Nanobody design against a ribosomal protein L9 domain

The starting design is a 119-residue nanobody, modelled with CDR2 and CDR3 against a ribosomal protein L9 domain-containing protein from a marine metagenome.

Target: MVEVARGYARNYLVPQGLAVEAGSGMTAQAEAMQRKRALQAAADKTEAEESAARLEGLVVQVAAKASEAGRLFGSVGVVEVVSALVDQFGLEVDRGQVSGDPVKDLGTHGFTVRLHPEVDLQVSVEVQAEE

Starting design: EVQLVESGGGLVQPGGSLRLSCAASGRPLSRFNNGWFRQAPGQEREFVALILVNPSVTDYSDSAKGRFTISRDNAKNTVYLQMNSLKPEDTGVYFCAAGRFSPGGDYYWGQGTQVTVSS

Folding the sequences together gives this model.
């Protein structure tokens, strides 16, 4: 139970003579901050949608060592894809925003990039043999 | 910090050509996606052309396809827009932009160069 935390807020924020009148100002200030966050979230979603639209259908190129049969000696995973997205598409994302199974063969493989909680981008990763 | 300065705008007859330049200072444009946007009086700014960090990847608005070409010269730290077969509806202020696709990421904008296509 978090009654102590709630009581803490009432005891320290309200009882100062400032707090009675400041309570209204603090409430208005909290609402202003919430509106600012909502406006930023809407702009972020719009920006993510625009990025997704411009990147739709593009193919990220990744080179990896492979056998003659096309089996990679290692794998291509999220770390390699994140790096390629920055270097090729100028797309800055964290590893947690990219999902997909590690790739163990040459060819084209799919990864999903979460640009925003409501916006995903499907990315094709073409893995080519390096010498 | 990236600062962008557009040039090359002017008055041109329909069917003519112009080459816009966007010279950058501060940081290499090769580390950013670069774009051109335009705005006519009383209208919203609209997308014209985009070149990614990988310069072989470009995109154009429907109105620009086949007539405009975006390119980047990394040695001069400059992005260009070659505009051919210009039409009166291409009239507007053209803005250069540089940035990366990221939520809340900064885009840098120039102040614009006027292009007027008039018979």
């Amino acid at each position: 139970m978090v009654e102590v935390a709630r009581g803490y807020a009432r005891n320290y924020l309200v009882p100062q003579g400032l707090a009675v009148e400041a309570g209204s100002g603090m409430t208005a200030q909290a609402e202003a901050m919430q509106r600012k966050r909502a406006l930023q979230a809407a702009a972020d979603k719009t920006e993510a949608e625009e990025s997704a639209a411009r990147l739709e259908g593009l193919v990220v190129q990744v080179a990896a060592k492979a056998s003659e049969a096309g089996r990679l000696f290692g794998s291509v995973g999220v770390v390699e894809v994140v790096s390629a997205l920055v270097d090729q598409f100028g797309l800055e994302v964290d590893r947690g925003q990219v999902s997909g199974d590690p790739v163990k063969d040459l060819g084209t493989h799919g990864f999903t990039v979460r640009l925003h909680p409501e916006v995903d981008l499907q990315v094709s990763v073409e893995v080519q043999a390096e010498e | 910090e990236v600062q962008l300065v557009e040039s090359g705008g002017g008055l041109v007859q329909p069917g003519g050509s112009l080459r816009l330049s966007c010279a950058a200072s501060g940081r290499p444009l090769s580390r950013f996606n670069n774009g051109w946007f335009r705005q006519a009086p009383g209208q919203e700014r609209e997308f014209v052309a985009l070149i990614l960090v990988n310069p072989s990847v470009t995109d154009y608005s429907d109105s620009a396809k086949g007539r405009f070409t975006i390119s980047r010269d990394n040695a001069k730290n400059t992005v260009y827009l070659q505009m051919n077969s210009l039409k009166p509806e291409d009239t507007g202020v053209y803005f250069c932009a540089a940035g990366r696709f990221s939520p809340g990421g900064d885009y840098y904008w120039g102040q614009g160069t006027q292009v007027t296509v008039s018979s």

Numbering is sequential along each chain, with no antibody scheme. The binder's F101 lies against target S51, R54, L55 and L91, and its backbone hydrogen-bonds to that of target G90 and E92. Binder N33 and N54 add hydrogen bonds along target Q88 to G90, and binder R100 forms a salt bridge with target E92. All structures and binding outcomes here are computed, not measured. Every change is to the binder.

Step 1. The starting design receives L52F and P103A. L52 rests against target F89, while P103 grazes target E47 and L115. Basically, the pair pushes predicted binding upward, and this becomes the working design. The pose shifts, F52 reaches target L55 and L58 as well as F89, and A103 has no steady contact. The ring plausibly covers this hydrophobic patch better, though neither change is tested alone.

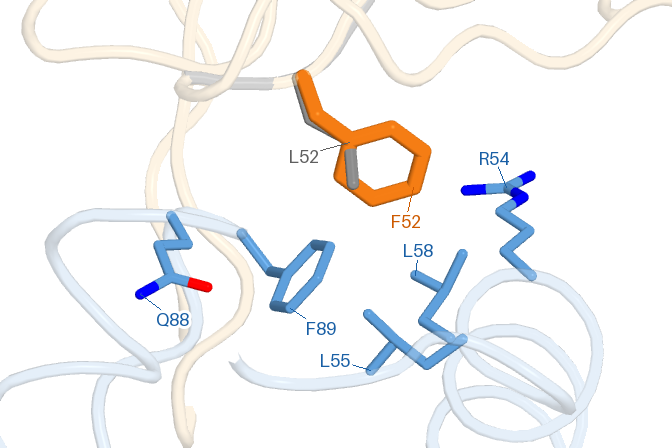
L52F by target L55, L58 and F89, with the old binder laid onto the new pose (old side chain gray, new orange, target residues blue). Throughout, dashed lines are the polar contacts of just the one model drawn; the discussion ignores those that don't recur across predictions.

Step 2. F52Y, R100I, F101L and D106N come together. F52 and F101 cover the target's hydrophobic patch, R100 pairs with target E92, and D106 has no steady partner. Due to these changes, the predicted interaction is badly undermined. No reliable pose emerges, so the cause cannot be assigned.

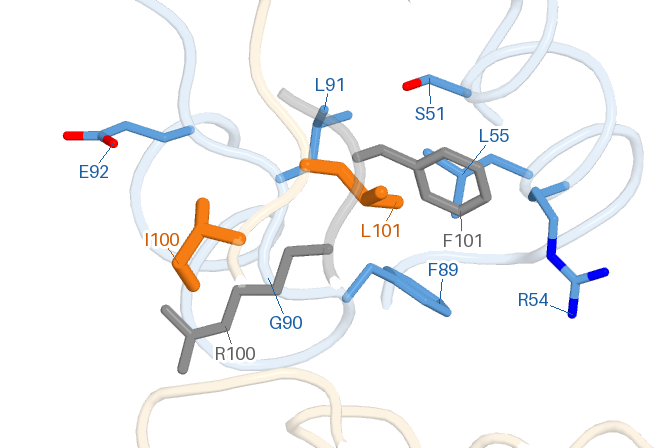
F101L and R100I near target L55, L91 and E92.

Step 3. L50F replaces a leucine that only brushes target R54. For predicted binding, the change is beneficial, and it is kept. The pose shifts and F50 lies against that arginine, probably because a flat ring suits its long side chain and planar, charged tip.

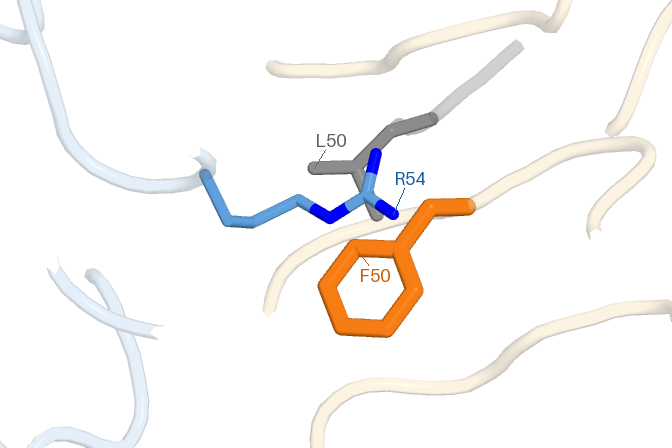
L50F beside target R54.

Step 4. V53P replaces a valine touching target D87 and Q88. In this variant, the binder's modelled hold is far weaker. In a shifted pose, P53 meets target Q88, F89 and G90, and binder R31 gains a salt bridge with target D87. These gains do not explain the drop; the valine's shape may matter to how CDR2 sits.

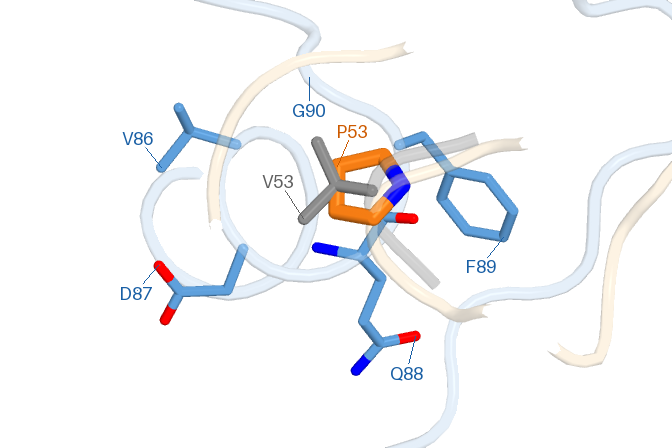
V53P beside target V86 to G90.

Step 5. N33D, R100M, G104T and G105N are combined. N33 hydrogen-bonds to the target F89 backbone, R100 pairs with target E92, and the glycines skim target R6, G7 and R10. Basically, the set pushes predicted binding sharply downward. The model finds no dependable placement. Lost polar contacts or reduced loop flexibility could be responsible.

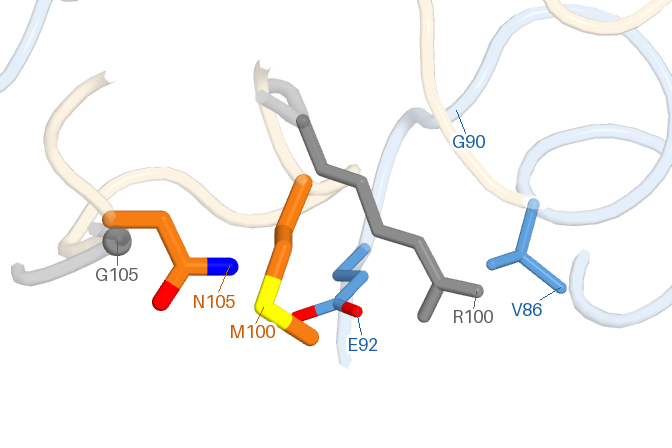
R100M and G105N on the earlier pose, with target V86, G90 and E92.

Step 6. N33V and G104R alter the hydrogen-bond partner of target F89 and a glycine near target R6 and R10. Due to the pair, the predicted interaction is severely undermined. No pose is trustworthy. Valine's side chain cannot hydrogen-bond, and arginine may crowd the loop.

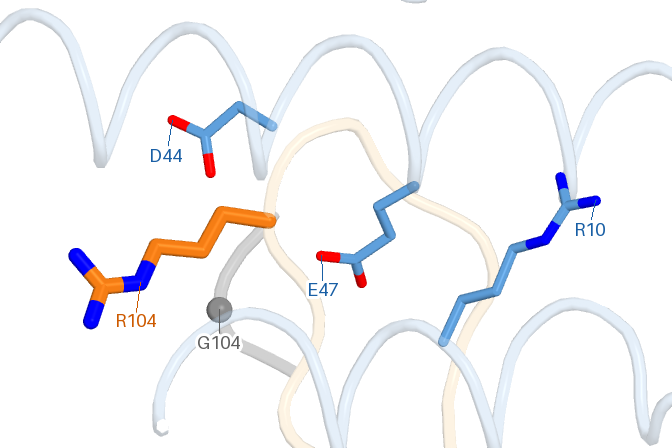
G104R near target R10, D44 and E47.

Step 7. R100E and G104H change the partner of target E92 and that same glycine. For predicted binding, they are highly detrimental. The binder has no convincing placement, possibly because E100 would face another negative charge, although the histidine may contribute.

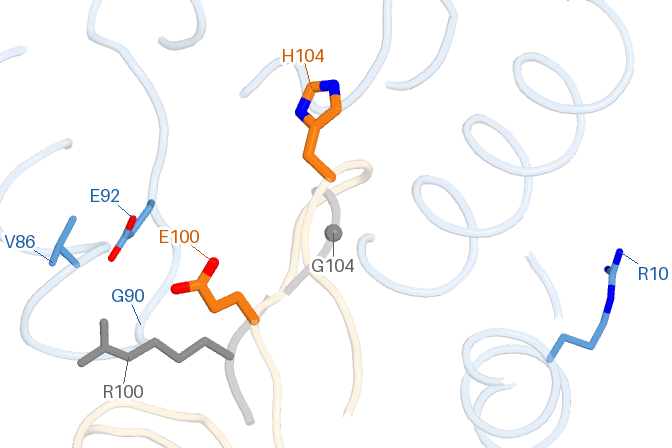
R100E and G104H near target R10, G90 and E92.

Step 8. R31T, F101L, D106K and Y107H are made together. Only F101 has steady contacts, with target S51, R54, L55 and G90 to E92. In this variant, the predicted hold is stronger, and all four changes are carried forward. L101 gives up target R54 but keeps the rest, including the backbone bonds. H107 grazes target E47, to which binder G104 gains a backbone hydrogen bond. Leucine seems sufficient at 101, and losing D106 may suit an acidic target, but no change is isolated.

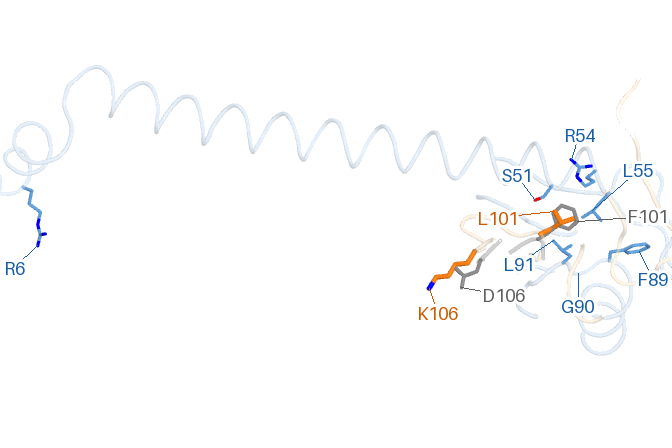
F101L and D106K, with target R6, S51, L55 and L91.

Step 9. F50L, N54D, R100L and A103P affect residues touching target R54, Q88, and G90 and E92, with A103 skimming target D44, E47 and L115. Basically, they push predicted binding far downward. The pose shifts, L50 only brushes target R54, and L101 loses target S51, while the other three keep their partners. Undoing step 3 probably accounts for some of the loss.

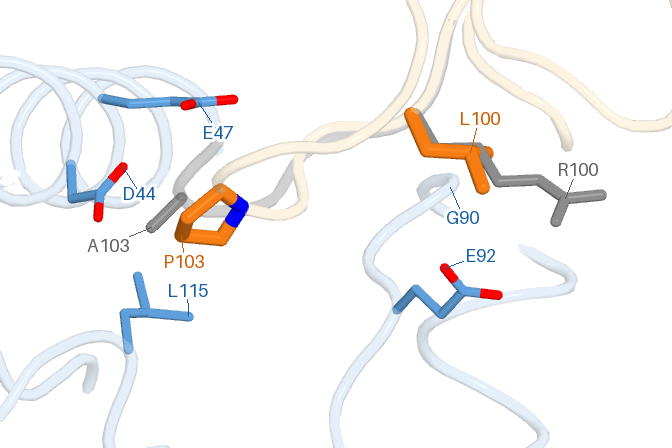
R100L and A103P near target D44, E47 and E92, with the old binder laid onto the new pose.

Step 10. A103E replaces the alanine lightly touching target D44, E47 and L115. Due to this change, the predicted interaction is greatly undermined. No reliable pose remains. A larger, negative side chain is probably repelled by the neighbouring target acids.

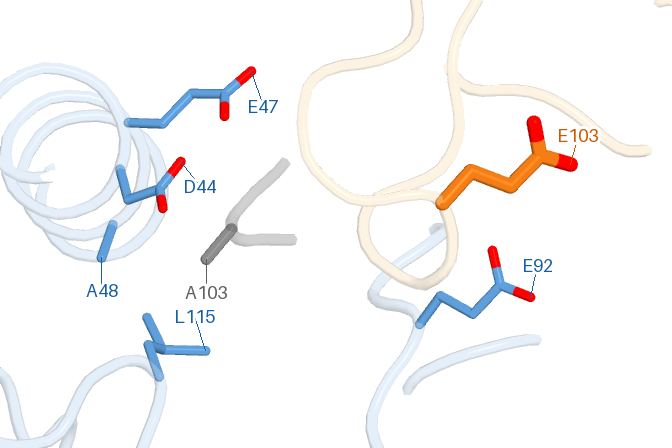
A103E on the earlier pose, near target D44, E47 and E92.

Step 11. F50E and S102N replace residues lying against target R54 and E92, respectively. For predicted binding, the pair is detrimental. E50 forms a salt bridge with target R54, and N102 gains hydrogen bonds with target S51 and L115. However, the pose shifts, and binder F47, F52 and L101 lose target R54, L55 and S51, respectively. The polar gains apparently fail to repay the lost packing.

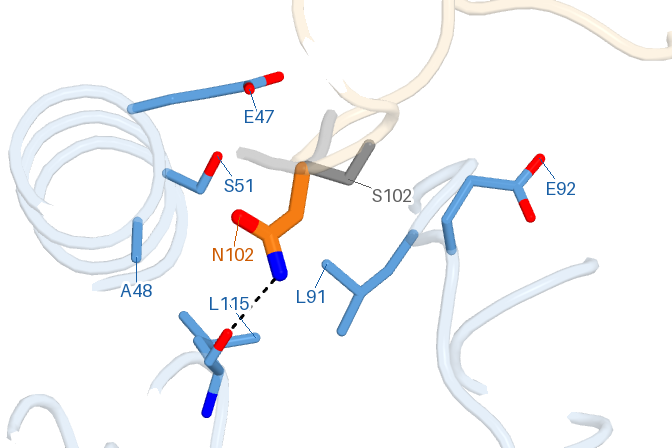
S102N near target A48, S51 and L115, with the old binder laid onto the new pose.

Step 12. F50Q and L101H replace the ring against target R54 and the leucine against target S51, L55 and L91. In this variant, the predicted hold is much weaker. Q50 hydrogen-bonds to the target R54 backbone and H101 keeps its backbone bonds, but in the shifted pose binder F52 loses target R54 and V57 loses target L58. Polar side chains likely suit this patch poorly.

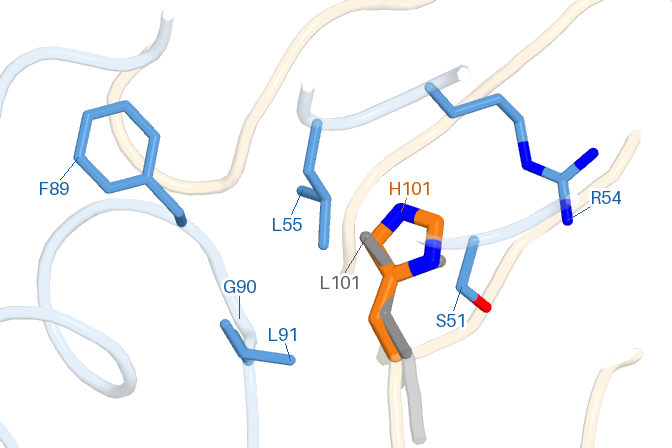
L101H among target R54, L55 and L91.

Step 13. N33W, V57W, L101Y and H107Y alter residues touching target F89, L58, the L55 and L91 patch and, faintly, E47. Basically, they push predicted binding steeply downward. No credible pose is found, perhaps because so much added bulk cannot fit.

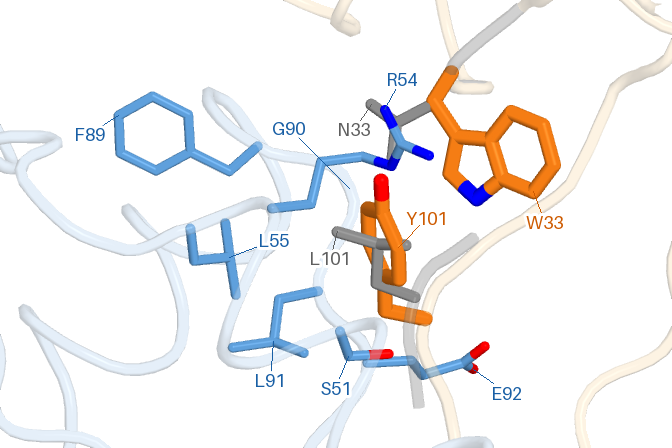
L101Y and N33W on the earlier pose, near target L55, F89 and L91.

Step 14. F52D and A103N replace the ring covering target R54, L55, L58 and F89 and the alanine near target E47. Due to the pair, the predicted interaction is heavily undermined. The binder takes a different pose, with D52 touching target A32 and pairing with target R35, and N103 has no steady contact. A charge at 52 probably cannot be accommodated on the original hydrophobic patch.

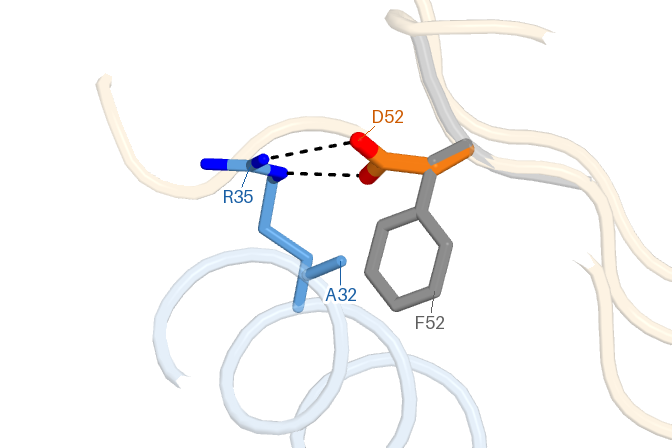
F52D by target A32 and R35, with the old binder laid onto the new pose.

Step 15. V53P and L101F change the residues against target D87 and against target L55 and L91. For predicted binding, they are strongly detrimental. No dependable pose results. Proline is the likelier cause, given step 4 and the earlier fit of F101.

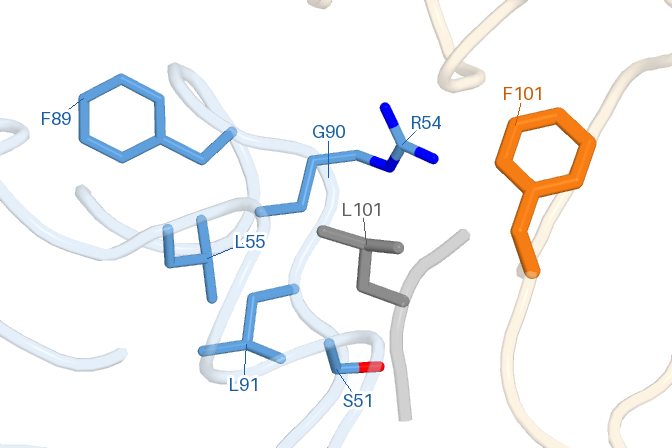
L101F on the earlier pose, among target S51, L55 and L91.

Step 16. F50L, F52Y, V53P and G105L alter the CDR2 contacts with target R54, L55, L58, D87 and F89, plus a glycine grazing target E47. In this variant, the predicted hold is far weaker. The model cannot place it reliably. Leucine at 50 and proline at 53 are each already disfavored, so little is learned about the others.

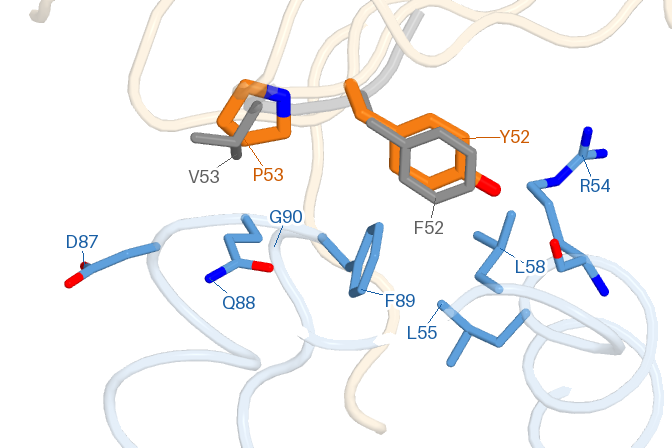
F52Y and V53P on the earlier pose, near target L55, L58, D87 and F89.

Step 17. F50M, F52L, L101F and S102R change both CDR2 rings, the leucine against target L55 and L91, and the serine against target E92. Basically, the set pushes predicted binding a long way downward. M50 and F101 touch target R54, and R102 forms a salt bridge with target E92. But L52 retains only target F89, and binder D59 loses its salt bridge with target R54. Thinner coverage by CDR2 is a plausible cause.

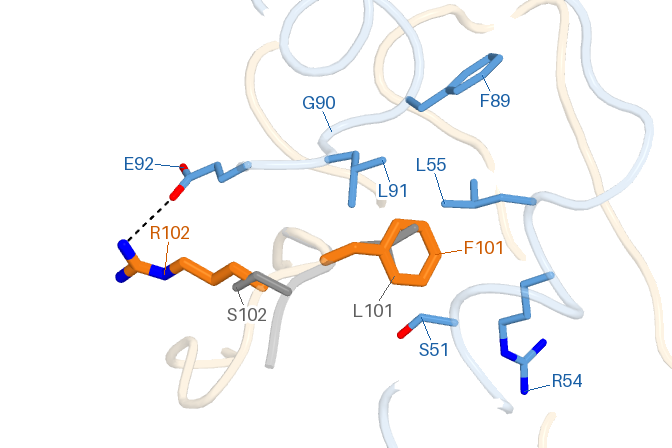
L101F and S102R near target R54, L91 and E92, with the old binder laid onto the new pose.

Step 18. V53A shortens the valine against target D87. Due to this change, the predicted interaction is sharply undermined. A53 only skims target V86 to G90, suggesting that valine's branched side chain is needed to seat the loop.

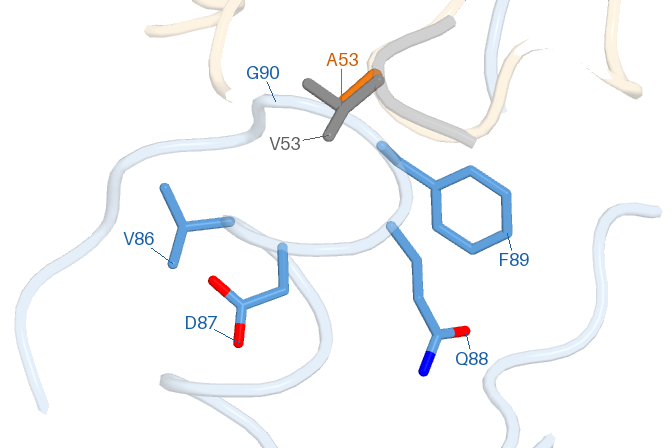
V53A beside target V86 to G90.

The best design overall is that of step 8, carrying R31T, L50F, L52F, F101L, P103A, D106K and Y107H. Its modelled interface is confident, and it is predicted to bind far better than the starting design.

Final design: EVQLVESGGGLVQPGGSLRLSCAASGRPLSTFNNGWFRQAPGQEREFVAFIFVNPSVTDYSDSAKGRFTISRDNAKNTVYLQMNSLKPEDTGVYFCAAGRLSAGGKHYWGQGTQVTVSS

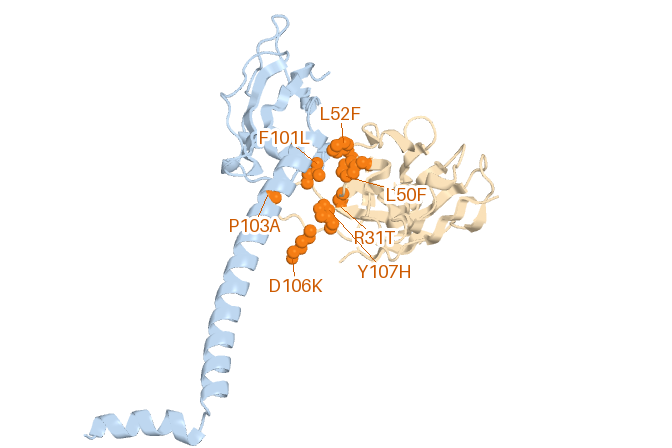
The final complex, with the target pale blue, the binder pale orange and side chains that differ from the start as orange spheres.

The predictions favor hydrophobic coverage of target L55, L58, F89 and L91, with phenylalanine at binder 52 and leucine or phenylalanine at 101. Target R54 is best served by a ring at binder 50, supported by F47 and D59. Binder 53 favors valine over alanine or proline. Binder N33, N54 and L101 hydrogen-bond to the target backbone from Q88 to E92, and binder G104 to target E47. Keeping binder N33, R100 and G104 looks prudent, though they were only changed in combination. The predictions argue against an acid at binder 103, near target D44 and E47, and against trading hydrophobic packing for new salt bridges or hydrogen bonds.